User: How can an antibody cover a site that sets a positively charged strand beside a greasy helix? The target is a DUF1659 domain-containing protein.

Target sequence: MNFELAEQSIQYTFGNKRYTNGLKSRMIKNVKKGAAADDLKKVGQAIAGLQEDSLDDVILVQKQRVIEAAE

Starting antibody Fv: VH: QVQLVQSGAEVKKPGASVKVSCKAFGYGFTGSIIHWVRQAPGQGLEWVGWIIIEIGIPNYAQKFQGRVTMTRDTSISTAYMELSRLRSDDTAVYYCARNLPYSLALGIWGQGTMVTVSS VL: DIQMTQSPSSVSASVGDRVTIACRASESVDDDLNWYQQRPGKAPQLLIYAASNLKSGVPSRFSGSGSGTDFTLTINSLQPEDFATYYCQQDYFLPYTFGGGTKLEIK

Predicted complex (target, then binder):
Amino acid sequence: MNFELAEQSIQYTFGNKRYTNGLKSRMIKNVKKGAAADDLKKVGQAIAGLQEDSLDDVILVQKQRVIEAAE
Amino acid sequence: QVQLVQSGAEVKKPGASVKVSCKAFGYGFTGSIIHWVRQAPGQGLEWVGWIIIEIGIPNYAQKFQGRVTMTRDTSISTAYMELSRLRSDDTAVYYCARNLPYSLALGIWGQGTMVTVSS
Amino acid sequence: DIQMTQSPSSVSASVGDRVTIACRASESVDDDLNWYQQRPGKAPQLLIYAASNLKSGVPSRFSGSGSGTDFTLTINSLQPEDFATYYCQQDYFLPYTFGGGTKLEIK
Repeated sequence: MNFELAEQSIQYTFGNKRYTNGLKSRMIKNVKKGAAADDLKKVGQAIAGLQEDSLDDVILVQKQRVIEAAE
Repeated sequence: QVQLVQSGAEVKKPGASVKVSCKAFGYGFTGSIIHWVRQAPGQGLEWVGWIIIEIGIPNYAQKFQGRVTMTRDTSISTAYMELSRLRSDDTAVYYCARNLPYSLALGIWGQGTMVTVSS
Repeated sequence: DIQMTQSPSSVSASVGDRVTIACRASESVDDDLNWYQQRPGKAPQLLIYAASNLKSGVPSRFSGSGSGTDFTLTINSLQPEDFATYYCQQDYFLPYTFGGGTKLEIK
């Protein structure tokens, strides 16, 4: 049995005092397989800059399907 | 005054490509995200994608992946959307829009560019 | 992709009426829900962002409410210029998605 990437998304956590617990999350679904971590961080930093927020976290979330092992 | 001005209407045959421009006036082009939204005649709004101007990184709706390219030229404050292998159901008004300050909501819209695809 | 469902698809109303338009997301979008107005032949215009914030210059007769999956646009004391099509749109998940629209017509 092997794992095959079924989908992945990125969760950005933004920080600012105006948010209820100081934090706000945003989700980008359907992140391409093999997307570079540096590029994902740049996108998060750009969005944070537009919102005048800090970029507090970047989490790659993956769903993987269990499949038959190839011989 | 912040304004987005788009290129003029286009008539294309199936299989061709179209490139629509969106020139920004006023302020802050580099610090913005430019979105592209289309509307077929009599239909609703459909998000095509965006480009983050400072870093030049686009994101496309899956439906357009492989046929659309979004670029920008910061020296002339202009964003572009190119759609290839056109078909009749690509006939629509194509809008560019930019985010509000401090938000991702589409606060400023271009006037729209009609692209007609017919034999 | 997040599906946005608007209801009703059209509504007839008179000047002075109160009109309510609903928008439902297929999964939670927190408060990242925007409302746009589109008059015939014109580009859309932003009315409300982040569920309940009026864009500068938008009349106070417009209000928005809701969070998570269920959102409402309310127009109090309908005016002649309010006869247009209204769209909700989520900006929580890429790709961004719009509701199907609600056409507000004069009775």

Advisor: Everything here, structures and outcomes alike, is computed rather than measured. Numbering runs sequentially along each chain, and residues labelled heavy or light are the antibody's.

The chains divide the site. Heavy Ile33, Trp50, Ile52, Ile55 and Ile57 cover the target helix at Lys42, Val43, Ile47 and Leu50. Light Glu27, Asp31, Asp32 and Asp91 meet the strand's Lys24, Arg26 and Lys29, while light CDR3 hydrogen-bonds to its backbone. Each mutant is compared with the incumbent, the best design so far.

User: What does heavy Ile57Tyr/light Asp32Asn do?

Advisor: Predicted binding is about the same, so the starting design stays. Tyrosine rests against target Val43 as isoleucine does. Light Asp32 forms salt bridges with target Lys24 and Arg26, whereas neutral asparagine touches and hydrogen-bonds to Lys24. That charge seems dispensable, though the paired mutations could offset each other.

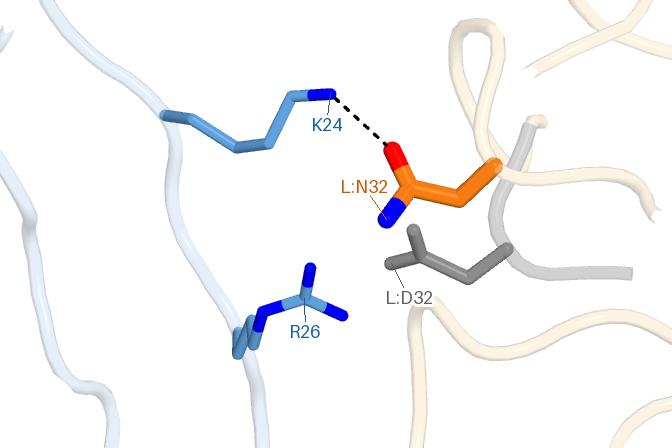
Light Asp32Asn beside target Lys24 and Arg26, with the old side chain gray, the new one orange and target residues blue. Only one of the repeated predictions is pictured each time, with dashes for its possible hydrogen bonds; some don't hold up in repeat predictions, and the text doesn't count them.

User: And heavy Ile57Val alone?

Advisor: It is predicted to leave binding essentially unchanged and is not kept. Valine is a carbon shorter but still reaches target Val43 from heavy CDR2, which suggests some latitude in size.

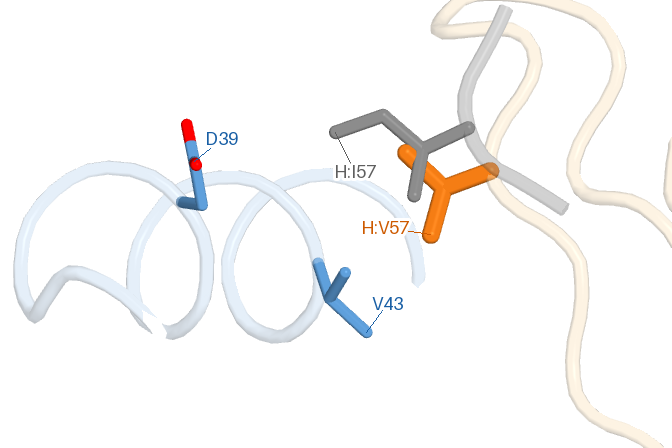
Heavy Ile57Val with target Asp39 and Val43.

User: What about heavy Pro101Met?

Advisor: Modelled binding holds level, and the incumbent stays. This heavy CDR3 proline only grazes target Leu50, and methionine finds no lasting contact, so its nonpolar length apparently goes unused.

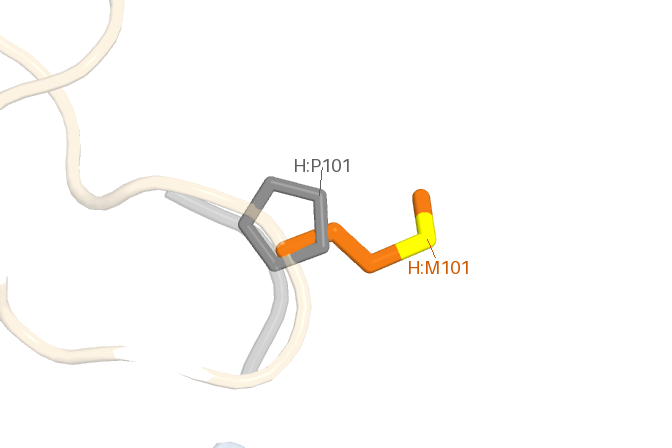
Heavy Pro101Met, with no target residue near enough to draw.

User: How does light Leu94Pro fare?

Advisor: It is predicted to impair binding and is dropped. In light CDR3, leucine lies against target Ile28 and shares a backbone hydrogen bond with Lys29. The mutant cannot be placed reliably on the target, so its contacts are unknown. Proline lacks an amide hydrogen and restricts the backbone, either of which could disturb pairing with a strand.

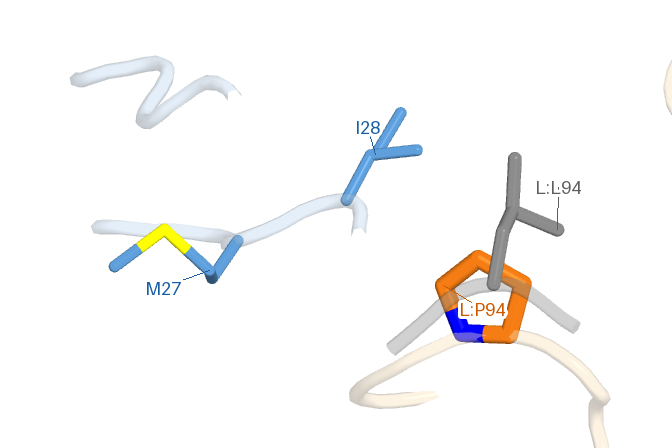
Light Leu94Pro with target Met27 and Ile28.

User: And light Leu94Gln?

Advisor: Little change in binding is predicted, so leucine stays. Glutamine still meets target Ile28 but loses the backbone bond to Lys29. New contacts may compensate: heavy Trp50 reaches target Ile28, heavy Asn59 hydrogen-bonds to the backbone of target Lys29, and light Asp1 pairs with that lysine's charge.

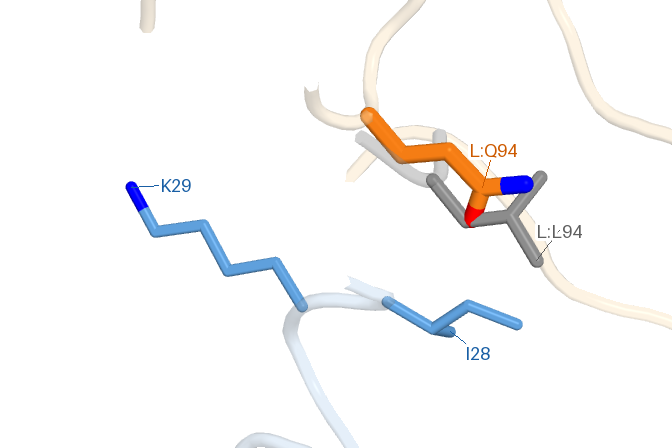
Light Leu94Gln with target Ile28 and Lys29.

User: What happens with heavy Tyr102Arg?

Advisor: This mutant is predicted to improve binding greatly and becomes the incumbent. Tyrosine, in heavy CDR3, touches and hydrogen-bonds to target Glu52 and makes a backbone bond with Leu50. Arginine gives up that backbone bond but lies against Glu52 and forms a salt bridge with it. The charge pairing plausibly explains the gain, despite the nearby positive charge of target Arg18.

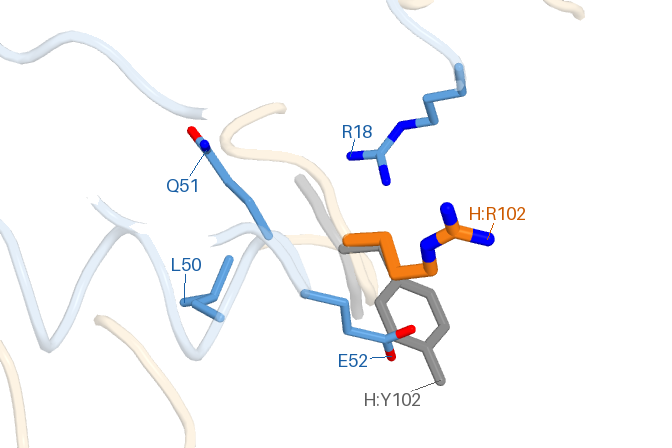
Heavy Tyr102Arg with target Arg18, Leu50, Gln51 and Glu52.

User: On that background, what does heavy Gly31Val do?

Advisor: Predicted binding hardly moves, and glycine is retained. Either residue at this heavy CDR1 position only brushes target Leu50. Heavy Gln65 picks up a contact with target Lys32, to no evident benefit.

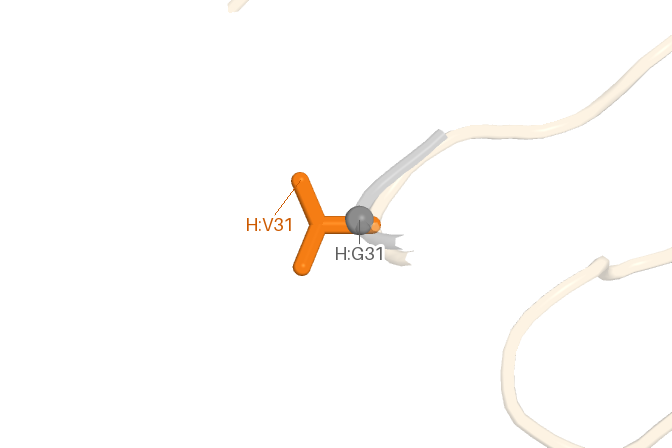
Heavy Gly31Val, with no target residue close enough to show.

User: How about light Phe93Tyr?

Advisor: The mutation is predicted to impair binding and is set aside. Both rings sit against target Met27 and Lys29, and elsewhere heavy Arg102 is no longer near target Arg18. These contacts do not explain the decline, though the added hydroxyl may be awkward to accommodate.

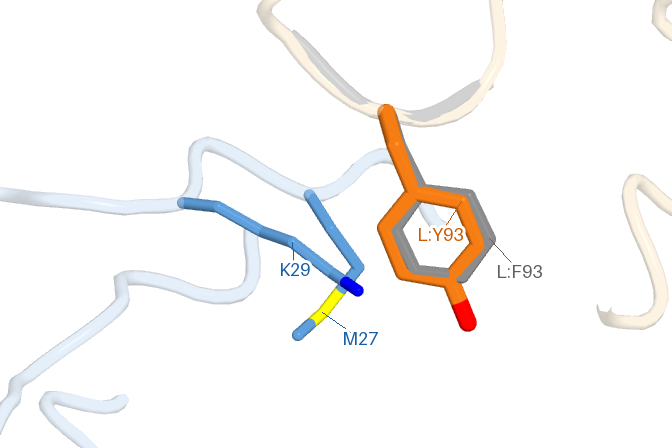
Light Phe93Tyr with target Met27 and Lys29.

User: What does light Leu94Gln do with heavy Arg102 present?

Advisor: Here it is predicted to impair binding severely, so leucine stays. In this incumbent, leucine's backbone bonds to target Met27 and Lys29. Glutamine loses those bonds while still touching Ile28, and light Tyr92 stops packing against target Ser25 and Met27. Heavy Trp50, Ile52 and Asn59 gain contacts with target Ile28, Ile47 and Lys29 respectively, apparently too little compensation. A mutation tolerated earlier may cost more once there is fuller strand pairing to disrupt.

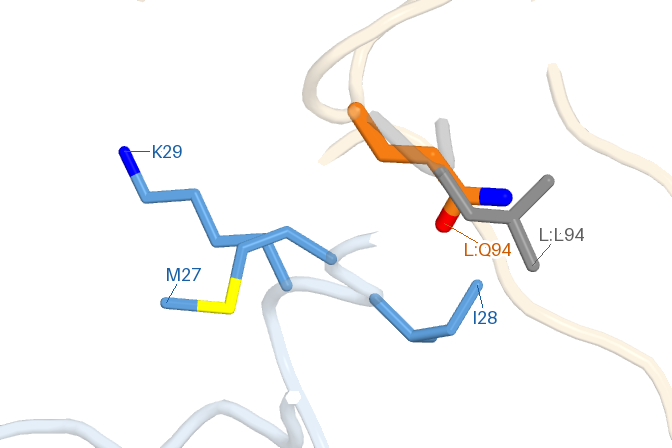
Light Leu94Gln with target Met27, Ile28 and Lys29.

User: And light Tyr92Gln?

Advisor: It is predicted to improve binding and joins heavy Arg102 in the incumbent. Tyrosine leans on target Ser25 and Met27, whereas glutamine keeps only the backbone hydrogen bond to Met27. Lost packing does not explain a gain, but it suggests that the backbone matters more here than the ring.

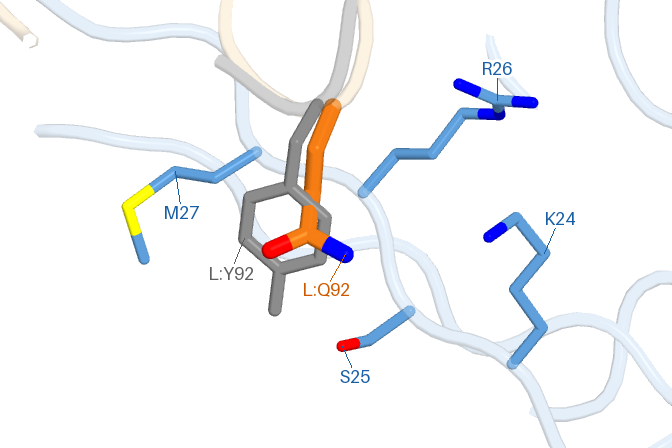
Light Tyr92Gln with target Lys24, Ser25, Arg26 and Met27.

User: What comes of heavy Ile57Leu/Asn99Phe?

Advisor: Together they are predicted to impair binding sharply, and neither is kept. Isoleucine sits against target Val43, but leucine only skims Val43 and Asp39, and heavy Ile55 loses Val43 too. Phenylalanine touches target Leu50 as asparagine does, while heavy Leu104 gains target Gln51. Looser coverage of the helix may be responsible, but neither mutation can be blamed alone.

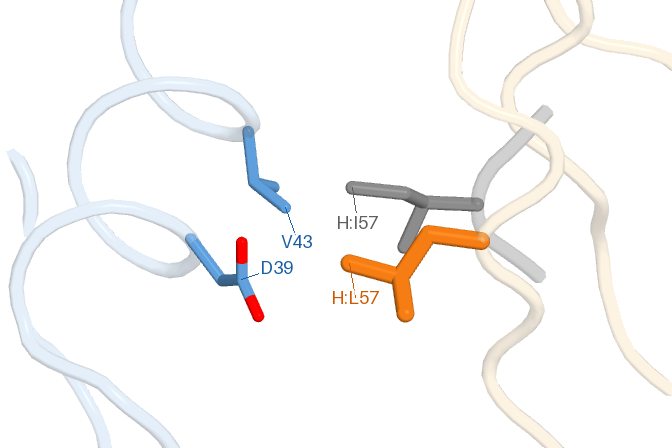
Heavy Ile57Leu with target Asp39 and Val43.

User: What about heavy Gly31Arg?

Advisor: No real shift in binding is predicted, and the incumbent stands. Arginine, like glycine and valine, makes only glancing contact with target Leu50, so this position seems peripheral.

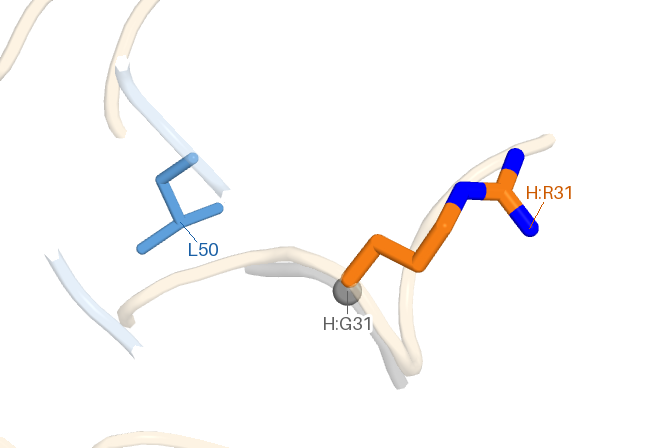
Heavy Gly31Arg with target Leu50.

User: How does light Phe93Tyr/Pro95Val compare?

Advisor: The pair is predicted to impair binding and is discarded. Tyrosine retains the contacts with target Met27 and Lys29. Proline grazes target Lys29 and Asn30, and valine grazes only Lys29. Light Leu94 loses its backbone bond to target Lys29 and touches Arg26, heavy Trp50 shifts from target Ile47 to Ile28, and light Glu27 gains a salt bridge to target Lys29. Since tyrosine alone is unfavorable in the previous incumbent, valine's share is unclear.

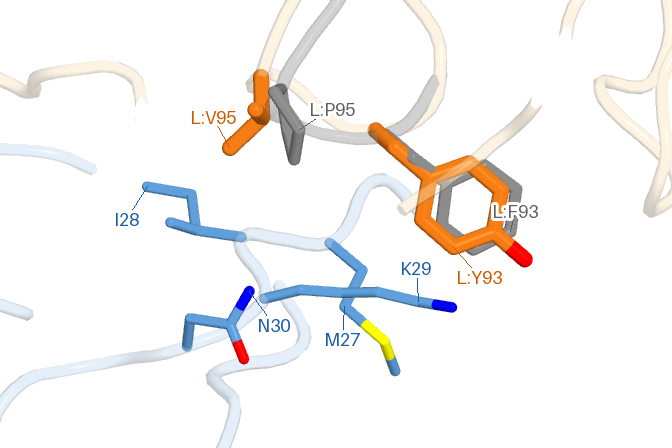
Light Phe93Tyr/Pro95Val with target Met27, Ile28, Lys29 and Asn30.

User: And heavy Ile52Tyr/Leu104Tyr?

Advisor: This mutant is predicted to impair binding greatly and is not carried forward. In the incumbent, heavy Ile52 fits against target Val43 and Ala46, and heavy Leu104 against target Arg26. No dependable arrangement emerges for the mutant. The larger rings may crowd the interface, but their effects cannot be separated.

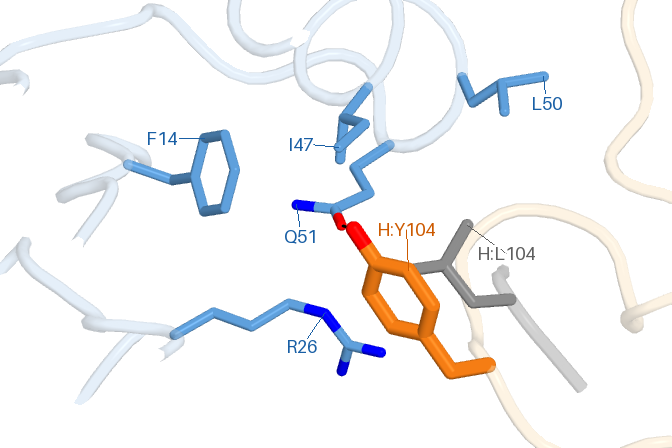
Heavy Leu104Tyr with target Phe14, Arg26, Ile47, Leu50 and Gln51.

User: What does heavy Ile52Phe do by itself?

Advisor: It is predicted to impair binding severely, so isoleucine remains. Phenylalanine keeps target Val43 and Ala46 and adds Ile47, while heavy Arg102 moves away from target Arg18. The ring touches more of the helix, yet may fit it less well than a compact, branched side chain.

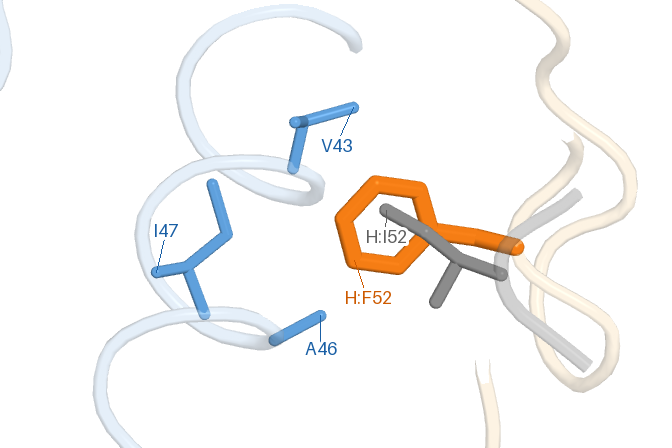
Heavy Ile52Phe with target Val43, Ala46 and Ile47.

User: How about heavy Asn99Lys?

Advisor: Computed binding is much the same, and asparagine stays. Lysine preserves the packing against target Leu50 and adds hydrogen bonds to its backbone and to Gln51. Heavy Ser103 and Leu104 also engage target Gln51, and heavy Arg102 touches target Arg18. However, heavy Ile52 loses target Val43 and Ala46, which may cancel those gains.

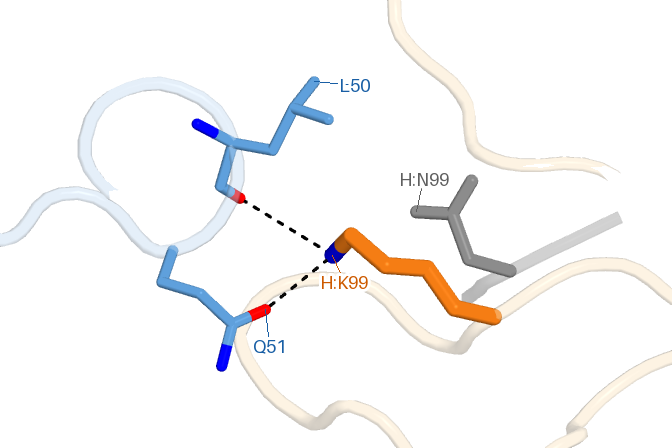
Heavy Asn99Lys with target Leu50 and Gln51.

User: What happens with heavy Ser103Tyr/light Tyr96Met?

Advisor: The pair is predicted to improve binding, and both enter the incumbent. Heavy Ser103 brushes target Leu50, whereas its replacement brushes Arg18. Neither residue at light position 96 contacts the target consistently. Heavy Arg102 gains a hydrogen bond from its backbone to target Arg18, and heavy Ile52 loses target Val43. The benefit may come indirectly through loop shape, and neither mutation can be credited alone.

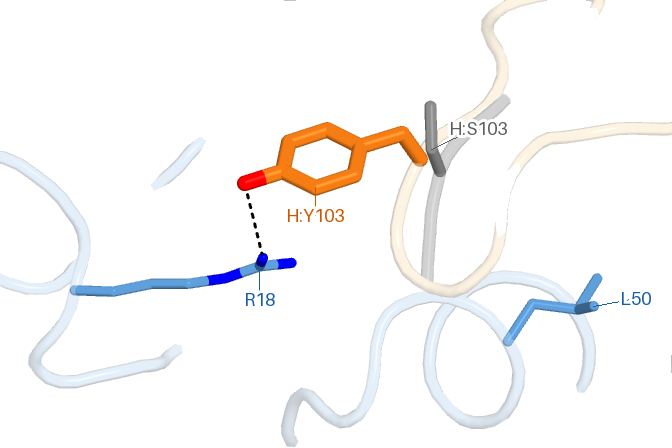
Heavy Ser103Tyr with target Arg18 and Leu50.

User: Which design is best overall?

Advisor: The one carrying heavy Tyr102Arg/Ser103Tyr and light Tyr92Gln/Tyr96Met. This combination is predicted to improve binding greatly over the start, and its interface is modelled with confidence.

Its sequence: VH: QVQLVQSGAEVKKPGASVKVSCKAFGYGFTGSIIHWVRQAPGQGLEWVGWIIIEIGIPNYAQKFQGRVTMTRDTSISTAYMELSRLRSDDTAVYYCARNLPRYLALGIWGQGTMVTVSS VL: DIQMTQSPSSVSASVGDRVTIACRASESVDDDLNWYQQRPGKAPQLLIYAASNLKSGVPSRFSGSGSGTDFTLTINSLQPEDFATYYCQQDQFLPMTFGGGTKLEIK

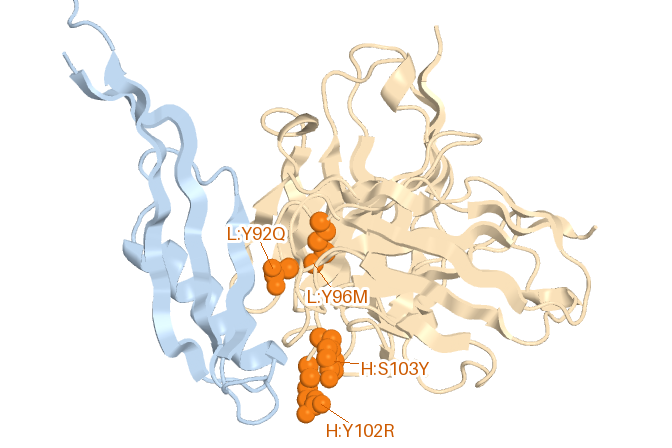
The whole final complex, with the target pale blue, the antibody pale orange and side chains that differ from the start as orange spheres.

User: So what does this target want from a binder?

Advisor: Along the target strand, the predictions favor backbone pairing from light Gln92 and Leu94 to Met27 and Lys29. They prefer glutamine to tyrosine at light 92, phenylalanine to tyrosine at light 93, and leucine at light 94, where proline is unfavorable and glutamine can be very costly. Acidic light Glu27, Asp31, Asp32 and Asp91 meet the strand's positive charges, although light Asp32 may be replaceable.

On the helix, the favored design uses nonpolar heavy Ile33, Trp50, Ile55 and Ile57 to cover target Leu50, Ile47 and Val43. Heavy 57 accepts valine, while heavy 52 is better left as isoleucine than made aromatic. The heavy pairs Ile57Leu/Asn99Phe and Ile52Tyr/Leu104Tyr are also best avoided.

Beside target Glu52, arginine at heavy 102 gives the largest predicted gain. In the final model it packs against Glu52 without the salt bridge and bonds through its backbone to target Arg18 and Leu50, so charge may be only part of its value. Heavy Tyr103 and light Met96 are favored as a pair despite little direct contact, whereas the larger side chains tried at heavy 31 and 101 bring no predicted benefit.